Researcher: The target is Cmr5 from Thermocrinis, a protein associated with type III-B CRISPR systems. The site is mostly helical, with a short loop at one edge, and the binder is a nanobody, numbered sequentially rather than by an antibody scheme.

Target: MRSKVQKLAQLAYECVKEVKGKEFASKYLAYARKLPSMITYNGLLTTVAFAKTKAKKEDAWRKLLEHLEKFLRKEGIKQDNKDLIEFLSEREVQEYRFITKRVLDFSQWLKRVAEGEIEDEGKAD

Starting nanobody: QVQLVETGGGLVQAGGSLRLSCAASGNKFPINLMGWYRQAPGKQRELVAAIPLSGMTDYADSVQGRFTISRDNAKNAVYLQMNSLTPEDTAVYFCNAIQVRLTRRVSLYIYWGQGTQVTVSS

This is the structural model for those sequences.
Amino acid sequence: MRSKVQKLAQLAYECVKEVKGKEFASKYLAYARKLPSMITYNGLLTTVAFAKTKAKKEDAWRKLLEHLEKFLRKEGIKQDNKDLIEFLSEREVQEYRFITKRVLDFSQWLKRVAEGEIEDEGKAD
Amino acid sequence: QVQLVETGGGLVQAGGSLRLSCAASGNKFPINLMGWYRQAPGKQRELVAAIPLSGMTDYADSVQGRFTISRDNAKNAVYLQMNSLTPEDTAVYFCNAIQVRLTRRVSLYIYWGQGTQVTVSS
Repeated sequence: MRSKVQKLAQLAYECVKEVKGKEFASKYLAYARKLPSMITYNGLLTTVAFAKTKAKKEDAWRKLLEHLEKFLRKEGIKQDNKDLIEFLSEREVQEYRFITKRVLDFSQWLKRVAEGEIEDEGKAD
Repeated sequence: QVQLVETGGGLVQAGGSLRLSCAASGNKFPINLMGWYRQAPGKQRELVAAIPLSGMTDYADSVQGRFTISRDNAKNAVYLQMNSLTPEDTAVYFCNAIQVRLTRRVSLYIYWGQGTQVTVSS
């Protein structure tokens, strides 16, 4: 049985592999670098709501949101067909804080793996 | 009930400047993210700039370096300084706020202002 850390790292690697080589990969890397800070300082639901607005025009944000949802499904935290905003809204606060910590941990691994696997075409930001 | 009121729109010649303001009245909770969107006739509403409580701003590529977003957290107000305006900046500009309340349950509130017209003549 893999440790929790090994499971997070493996899923992050699988997610980043889907993006590597795509036209939007450099933007995905830039956003993955920002994601832990956004969650920490702005909160998970705020971050997801903002990202959904950007995802209408940016494949990189759409893919990041898809990967966050994939993580929640793999953890057994999300099992329904609701969109991510609807799912996170209506949570009891204690459950929401738990989910936020789990997503933050995953986002740290996404950042690390993306930095290692995706060629940086410029500075983040 | 929270209401967003925009001011500062108008007509300006190309190369000119405008400053938009938006205040959130009736608000009792911190507002996590404030921003400006714009919509030109026949186009989708698009992000111009956003500023969270943390101050980590985001700008559309088309306005980077020309527009500056700022906020006053004590007043729940957001501002957009628009410099070096071009006719392509002509649009209705909307104030936006995203608020997450953490009481017994998590609640998301998204507020929009009525919009203010910005017209840039050549």

What is the evidence based on?

Modeller: Every structure and effect on binding here is computed from a model's assessment of the interface, not measured. Each mutant is compared with the baseline, the best design so far.

Researcher: Take Asn32Trp+Ile98Tyr. In the binder's CDR1, Asn32 hydrogen-bonds to target Thr46, while Ile98 in CDR3 rests against target Ala49.

Modeller: The mutant ranks worse. Trp32 touches Asn42 and Thr46 without the hydrogen bond, and Tyr98 still meets Ala49. Binder Pro52 and Val100 lose contacts nearby, so the rings may crowd the helix, though neither can be blamed alone.

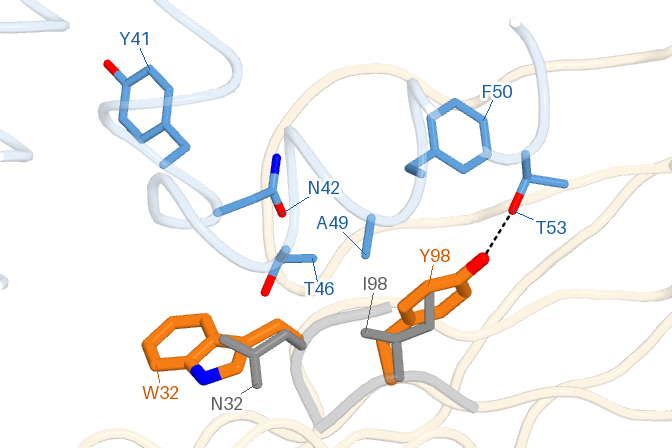
Asn32Trp+Ile98Tyr near target Asn42, Thr46 and Ala49, with old side chains gray, new ones orange and target residues blue. The close-ups each come from a single predicted structure, whose polar contacts are dashed; only those that persist from model to model count as bonds in the text.

Researcher: What about Arg105Lys+Ile110Glu in CDR3? Arg105 forms a salt bridge with target Glu92 and a hydrogen bond to the Glu90 backbone. Ile110 has no steady target contact.

Modeller: The modelled interface improves greatly, and this becomes the baseline. Lys105 lies against Arg91 and Glu92 without either bond, and Glu110 stays off the target. Elsewhere, binder Leu47 shifts to Thr53 and Asn32 loses its hydrogen bond. The contacts don't explain the gain or show which edit supplies it.

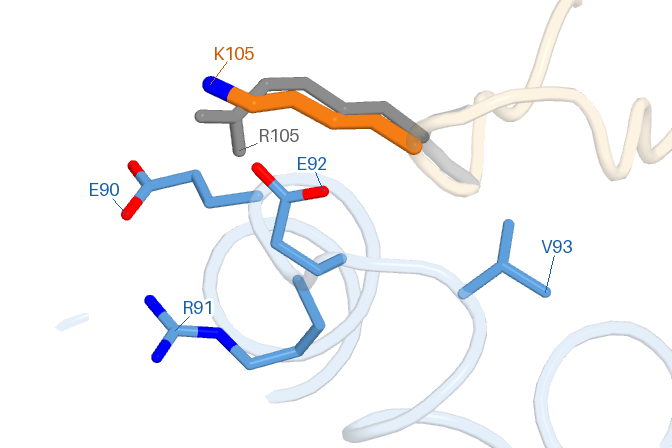
Arg105Lys beside target Glu90, Arg91, Glu92 and Val93.

Researcher: And Ile98Thr? In this baseline, Ile98 only grazes target Ala49.

Modeller: It ranks far worse. Thr98 also grazes Ala49, but in the binder's CDR2, Ser54 loses its hydrogen bond to Asn42 and Met56 leaves Ser37. Isoleucine may support the binder's own loops in a way that smaller, polar threonine cannot.

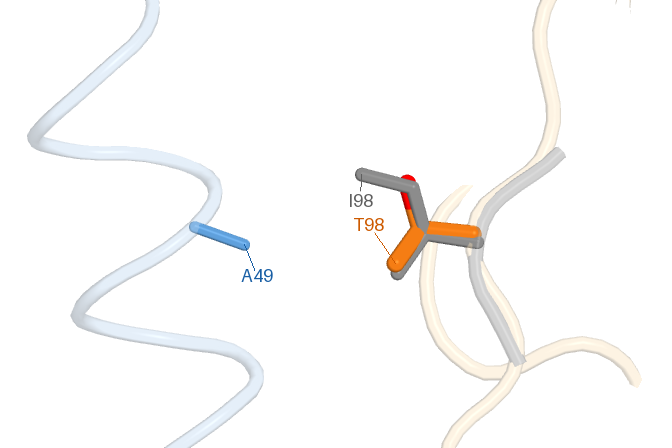
Ile98Thr opposite target Ala49.

Researcher: Consider Ala50Ser+Asp58Tyr in CDR2. Both original residues touch target Phe50, and Asp58 forms a salt bridge with target Lys54.

Modeller: The ranking is about the same, so the baseline stays. Ser50 hardly reaches Phe50, while Tyr58 contacts Phe50 and hydrogen-bonds to Lys54. That bond may stand in for the salt bridge, or the edits may offset each other.

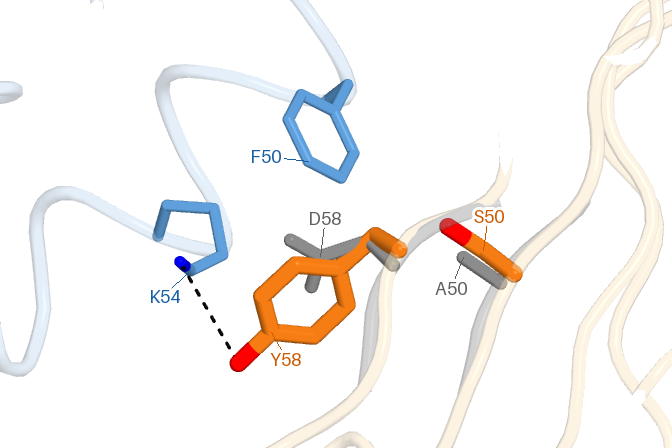
Ala50Ser+Asp58Tyr beside target Phe50 and Lys54.

Researcher: How does Leu33Phe fare? Leu33, in CDR1, sits against target Phe50.

Modeller: It is computed to be strongly unfavorable. Phe33 still meets Phe50, but binder Leu47, Ser54 and Met56 lose contacts. The rigid ring probably fits this space poorly and displaces its neighbors.

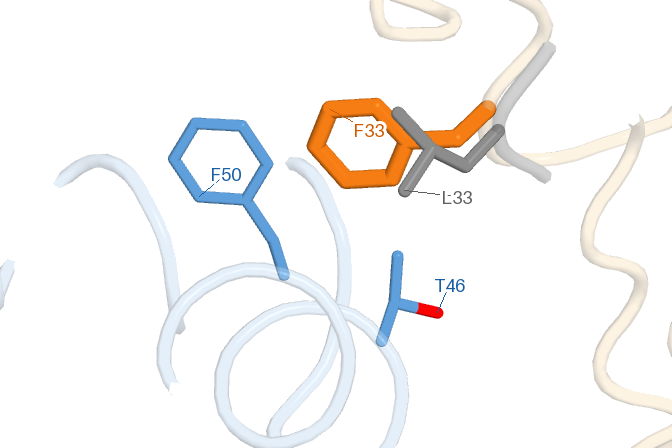
Leu33Phe near target Thr46 and Phe50.

Researcher: What of Lys28Ser, at a CDR1 position with no lasting target contact?

Modeller: The modelled interface is essentially unchanged, and the edit is not kept. Ser28 doesn't engage the target either, so the lysine's charge seems to matter little.

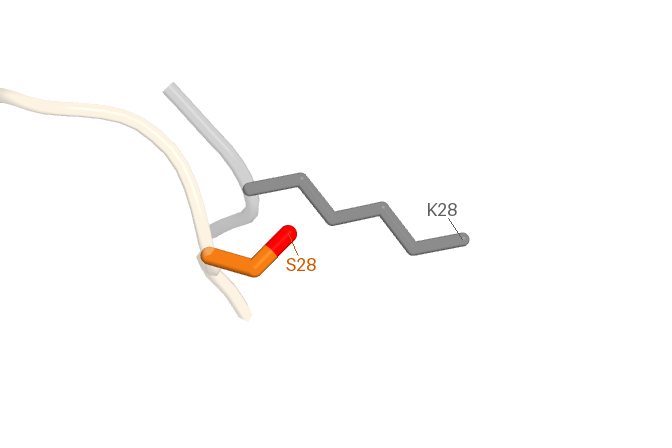
Lys28Ser, with no target residue close enough to be drawn.

Researcher: Now Asn32Gln+Ile98Tyr. Asn32 rests on target Thr46, and Ile98 brushes target Ala49.

Modeller: The modelled interface deteriorates sharply. Gln32 keeps the Thr46 contact, and Tyr98 meets Ala49 and hydrogen-bonds to Thr53. However, binder Leu47 moves off Thr53 and Ser54 loses its bond to Asn42, so the new bond may come at the cost of the wider fit. Both mutants with Tyr98 rank worse, but each also alters position 32.

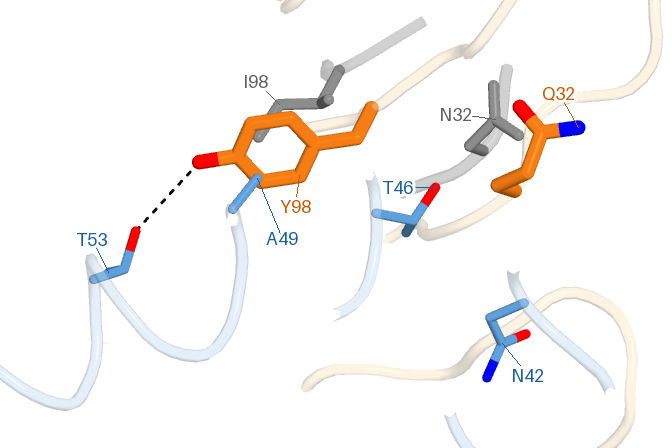
Asn32Gln+Ile98Tyr near target Asn42, Thr46, Ala49 and Thr53.

Researcher: What happens with Leu108Gln? Leu108, in CDR3, lies against target Leu45.

Modeller: This ranks far worse, and the prediction no longer settles on a reliable arrangement, so no new contacts can be described. A polar amide is probably a poor replacement in a hydrophobic pairing of leucines.

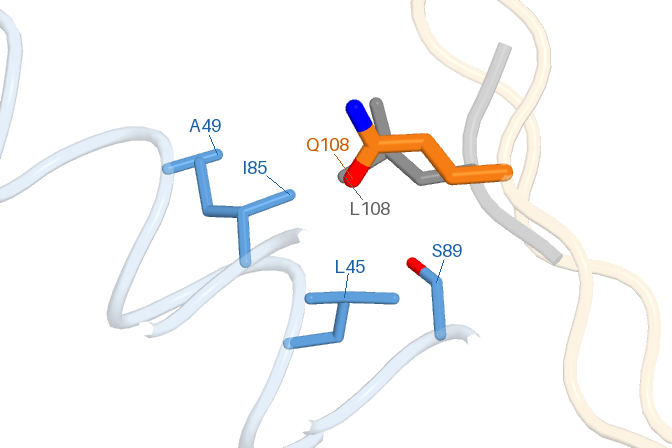
Leu108Gln near target Leu45, Ala49, Ile85 and Ser89.

Researcher: And Leu33Pro+Val106Thr? Leu33 touches target Phe50. Val106, in CDR3, touches target Tyr96 and makes a backbone-to-backbone hydrogen bond with Arg91.

Modeller: The pair is computed to be highly unfavorable, and the binder's placement becomes uncertain. Proline could distort the backbone, and threonine adds a hydroxyl at a hydrophobic contact. Either or both could be responsible.

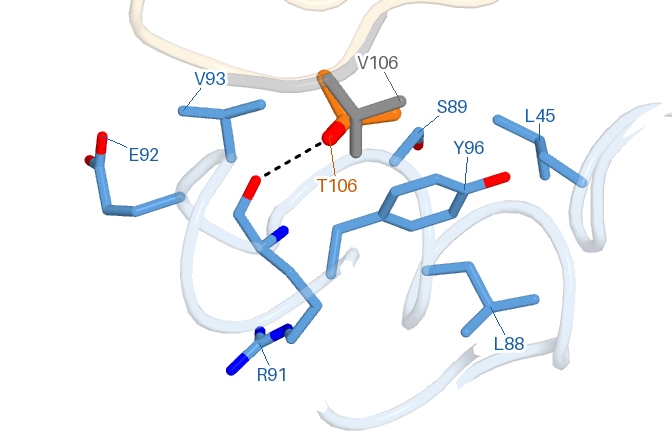
Val106Thr near target Leu45, Arg91, Val93 and Tyr96.

Researcher: How about Asp58Thr? Asp58 contacts target Phe50 and pairs with the positive charge of Lys54.

Modeller: The modelled interface deteriorates. Thr58 keeps Phe50 but loses Lys54. Aspartate and tyrosine both engage that lysine, which suggests that reaching it with a polar group matters more than carrying a charge.

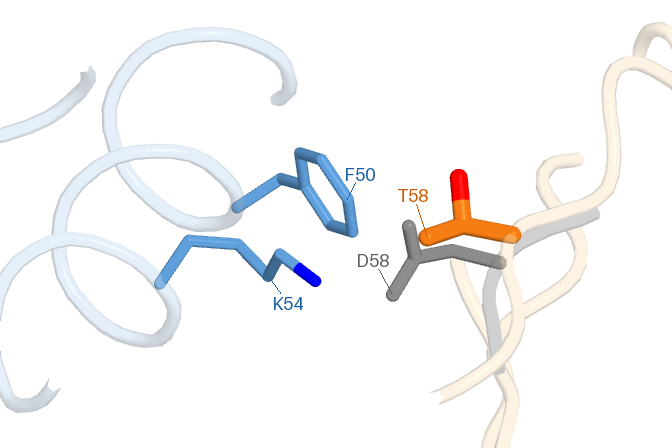
Asp58Thr beside target Phe50 and Lys54.

Researcher: Take Ser54Trp in CDR2, where the serine hydrogen-bonds to target Asn42.

Modeller: It ranks worse. Trp54 lies against Tyr41 and bonds to Asn42 through its backbone, but binder Met56 shifts and framework Tyr37 loses target Thr53. Accommodating such a large ring may cost more than its contact gains.

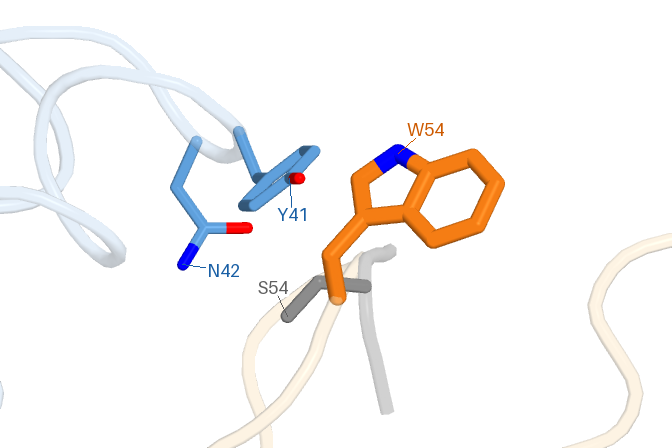
Ser54Trp near target Tyr41 and Asn42.

Researcher: What about Ser54Gly+Lys105Arg? Ser54 has that bond to Asn42, and Lys105 lies along target Arg91 and Glu92.

Modeller: The result is about level, and the baseline stands. The backbones of Gly54 and binder Gly55 bond to Asn42, while Arg105 restores the Glu92 salt bridge and the Glu90 bond. A small residue seems sufficient at 54. The result also hints that Glu110 contributed to the earlier gain, though no mutant isolates it.

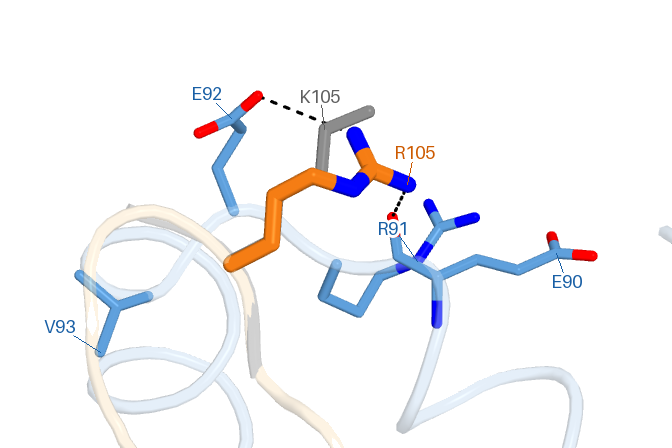
Lys105Arg beside target Glu90, Arg91, Glu92 and Val93.

Researcher: Does Leu33Ile make a difference, given leucine's contact with target Phe50?

Modeller: It is computed to be unfavorable. Ile33 touches both Thr46 and Phe50, but binder Tyr37 loses Thr53 and Pro52 loses Asn42. Taken with the phenylalanine result, this suggests that leucine's particular shape matters beyond its hydrophobicity.

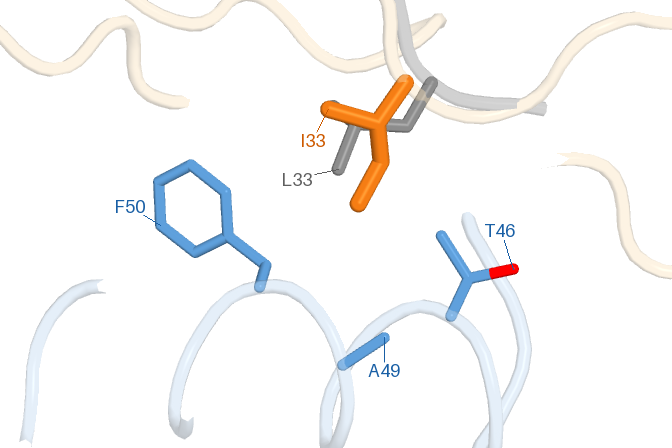
Leu33Ile near target Thr46, Ala49 and Phe50.

Researcher: Consider Pro52Phe in CDR2. Pro52 rests against target Asn42.

Modeller: The mutant ranks far better and becomes the baseline. Phe52 keeps Asn42 and also reaches Met38, Thr46 and Phe50. Its ring probably fills space along the helix that proline leaves open, covering hydrophobic surface without costing contacts elsewhere.

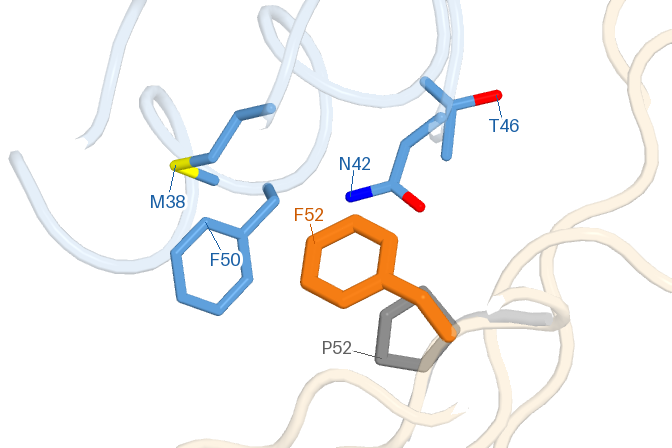
Pro52Phe among target Met38, Asn42, Thr46 and Phe50.

Researcher: And Lys105Trp, where the lysine touches target Arg91 and Glu92?

Modeller: The edit is computed to be roughly neutral and is not carried forward. Trp105 touches the same residues, while binder Val106 trades Val93 for Ser89. A positive charge appears unnecessary here, even beside a glutamate.

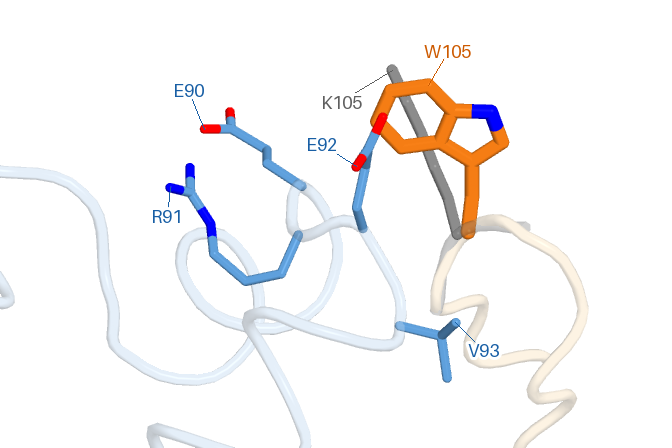
Lys105Trp beside target Glu90, Arg91, Glu92 and Val93.

Researcher: What does Leu102Arg do? Leu102, in CDR3, leans on target Tyr96.

Modeller: The ranking hardly moves, so leucine stays. Arg102 keeps the Tyr96 contact, plausibly through its hydrocarbon stem. It brings a like charge near target Arg97, but with no evident net penalty.

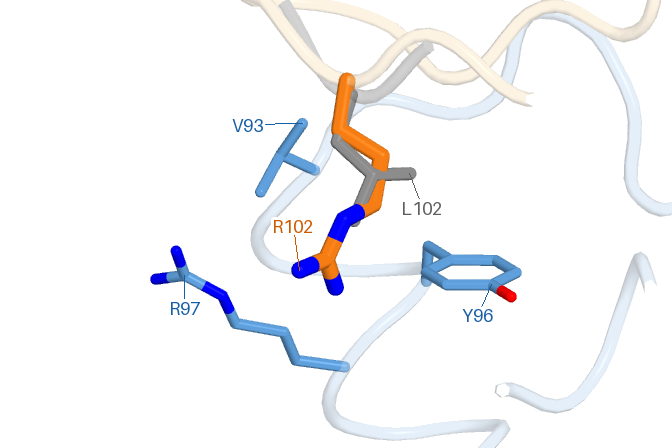
Leu102Arg near target Val93, Tyr96 and Arg97.

Researcher: How about Leu102Val+Thr103Ile? Leu102 meets target Tyr96, and its CDR3 neighbor Thr103 just skims target Val93.

Modeller: The modelled interface is much the same, and neither edit is kept. Val102 touches Val93 and Tyr96, and Ile103 still only skims Val93. Binder Val106 leaves Val93 for Ser89 and Arg91, so contacts seem to be redistributed without net gain.

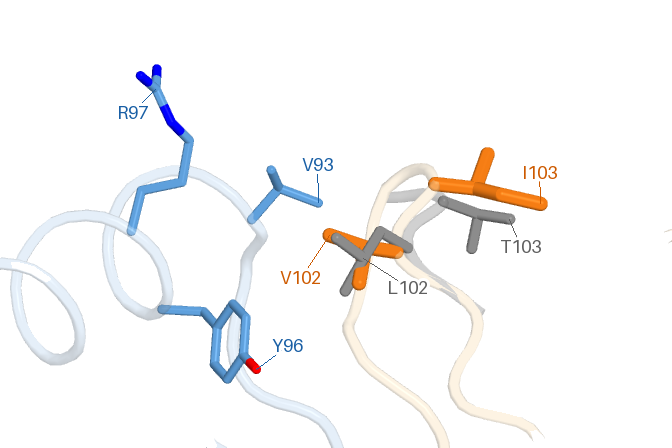
Leu102Val+Thr103Ile near target Val93, Tyr96 and Arg97.

Researcher: Which design is best overall?

Modeller: The one carrying Pro52Phe+Arg105Lys+Ile110Glu. It ranks far better than the start and its interface is confidently predicted, although whether it really binds is unknown.

Final nanobody: QVQLVETGGGLVQAGGSLRLSCAASGNKFPINLMGWYRQAPGKQRELVAAIFLSGMTDYADSVQGRFTISRDNAKNAVYLQMNSLTPEDTAVYFCNAIQVRLTRKVSLYEYWGQGTQVTVSS

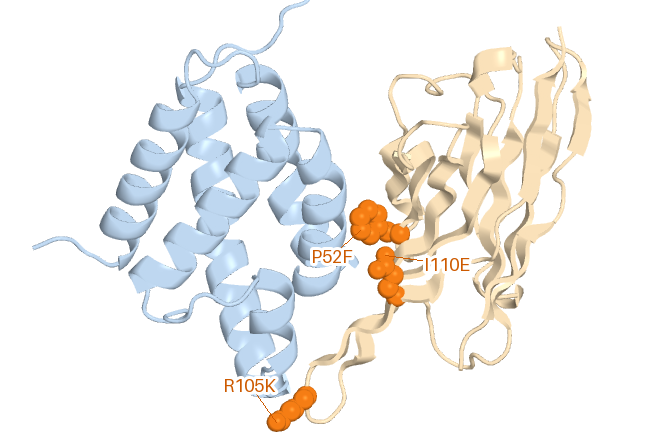
The whole final complex, with the target pale blue, the binder pale orange and side chains that differ from the start as orange spheres.

Researcher: So what does this target want from a binder?

Modeller: The predictions favor well-fitted hydrophobic side chains against its helices: an aromatic ring at binder position 52 spanning target Met38 to Phe50, leucine at 33 against Phe50, and leucine at 108 against Leu45. Isoleucine is favored at 98 despite its slight contact.

Around that core, they favor a small residue at 54 that bonds to target Asn42, and a polar group at 58 that reaches target Lys54. In the final model, binder Glu46 also pairs with target Lys57, and the backbones of binder Arg104 and Val106 bond to target Val93 and Arg91. Binder positions 28, 102 and 105 tolerate the replacements tried, while Glu110 is worth keeping although its role is unresolved.

The predictions argue against reshaping Leu33, putting polar residues at 98 or 108, adding bulk at 54, or enlarging 32 and 98 together. An extra contact is no gain in predicted binding when it unsettles the contacts around it.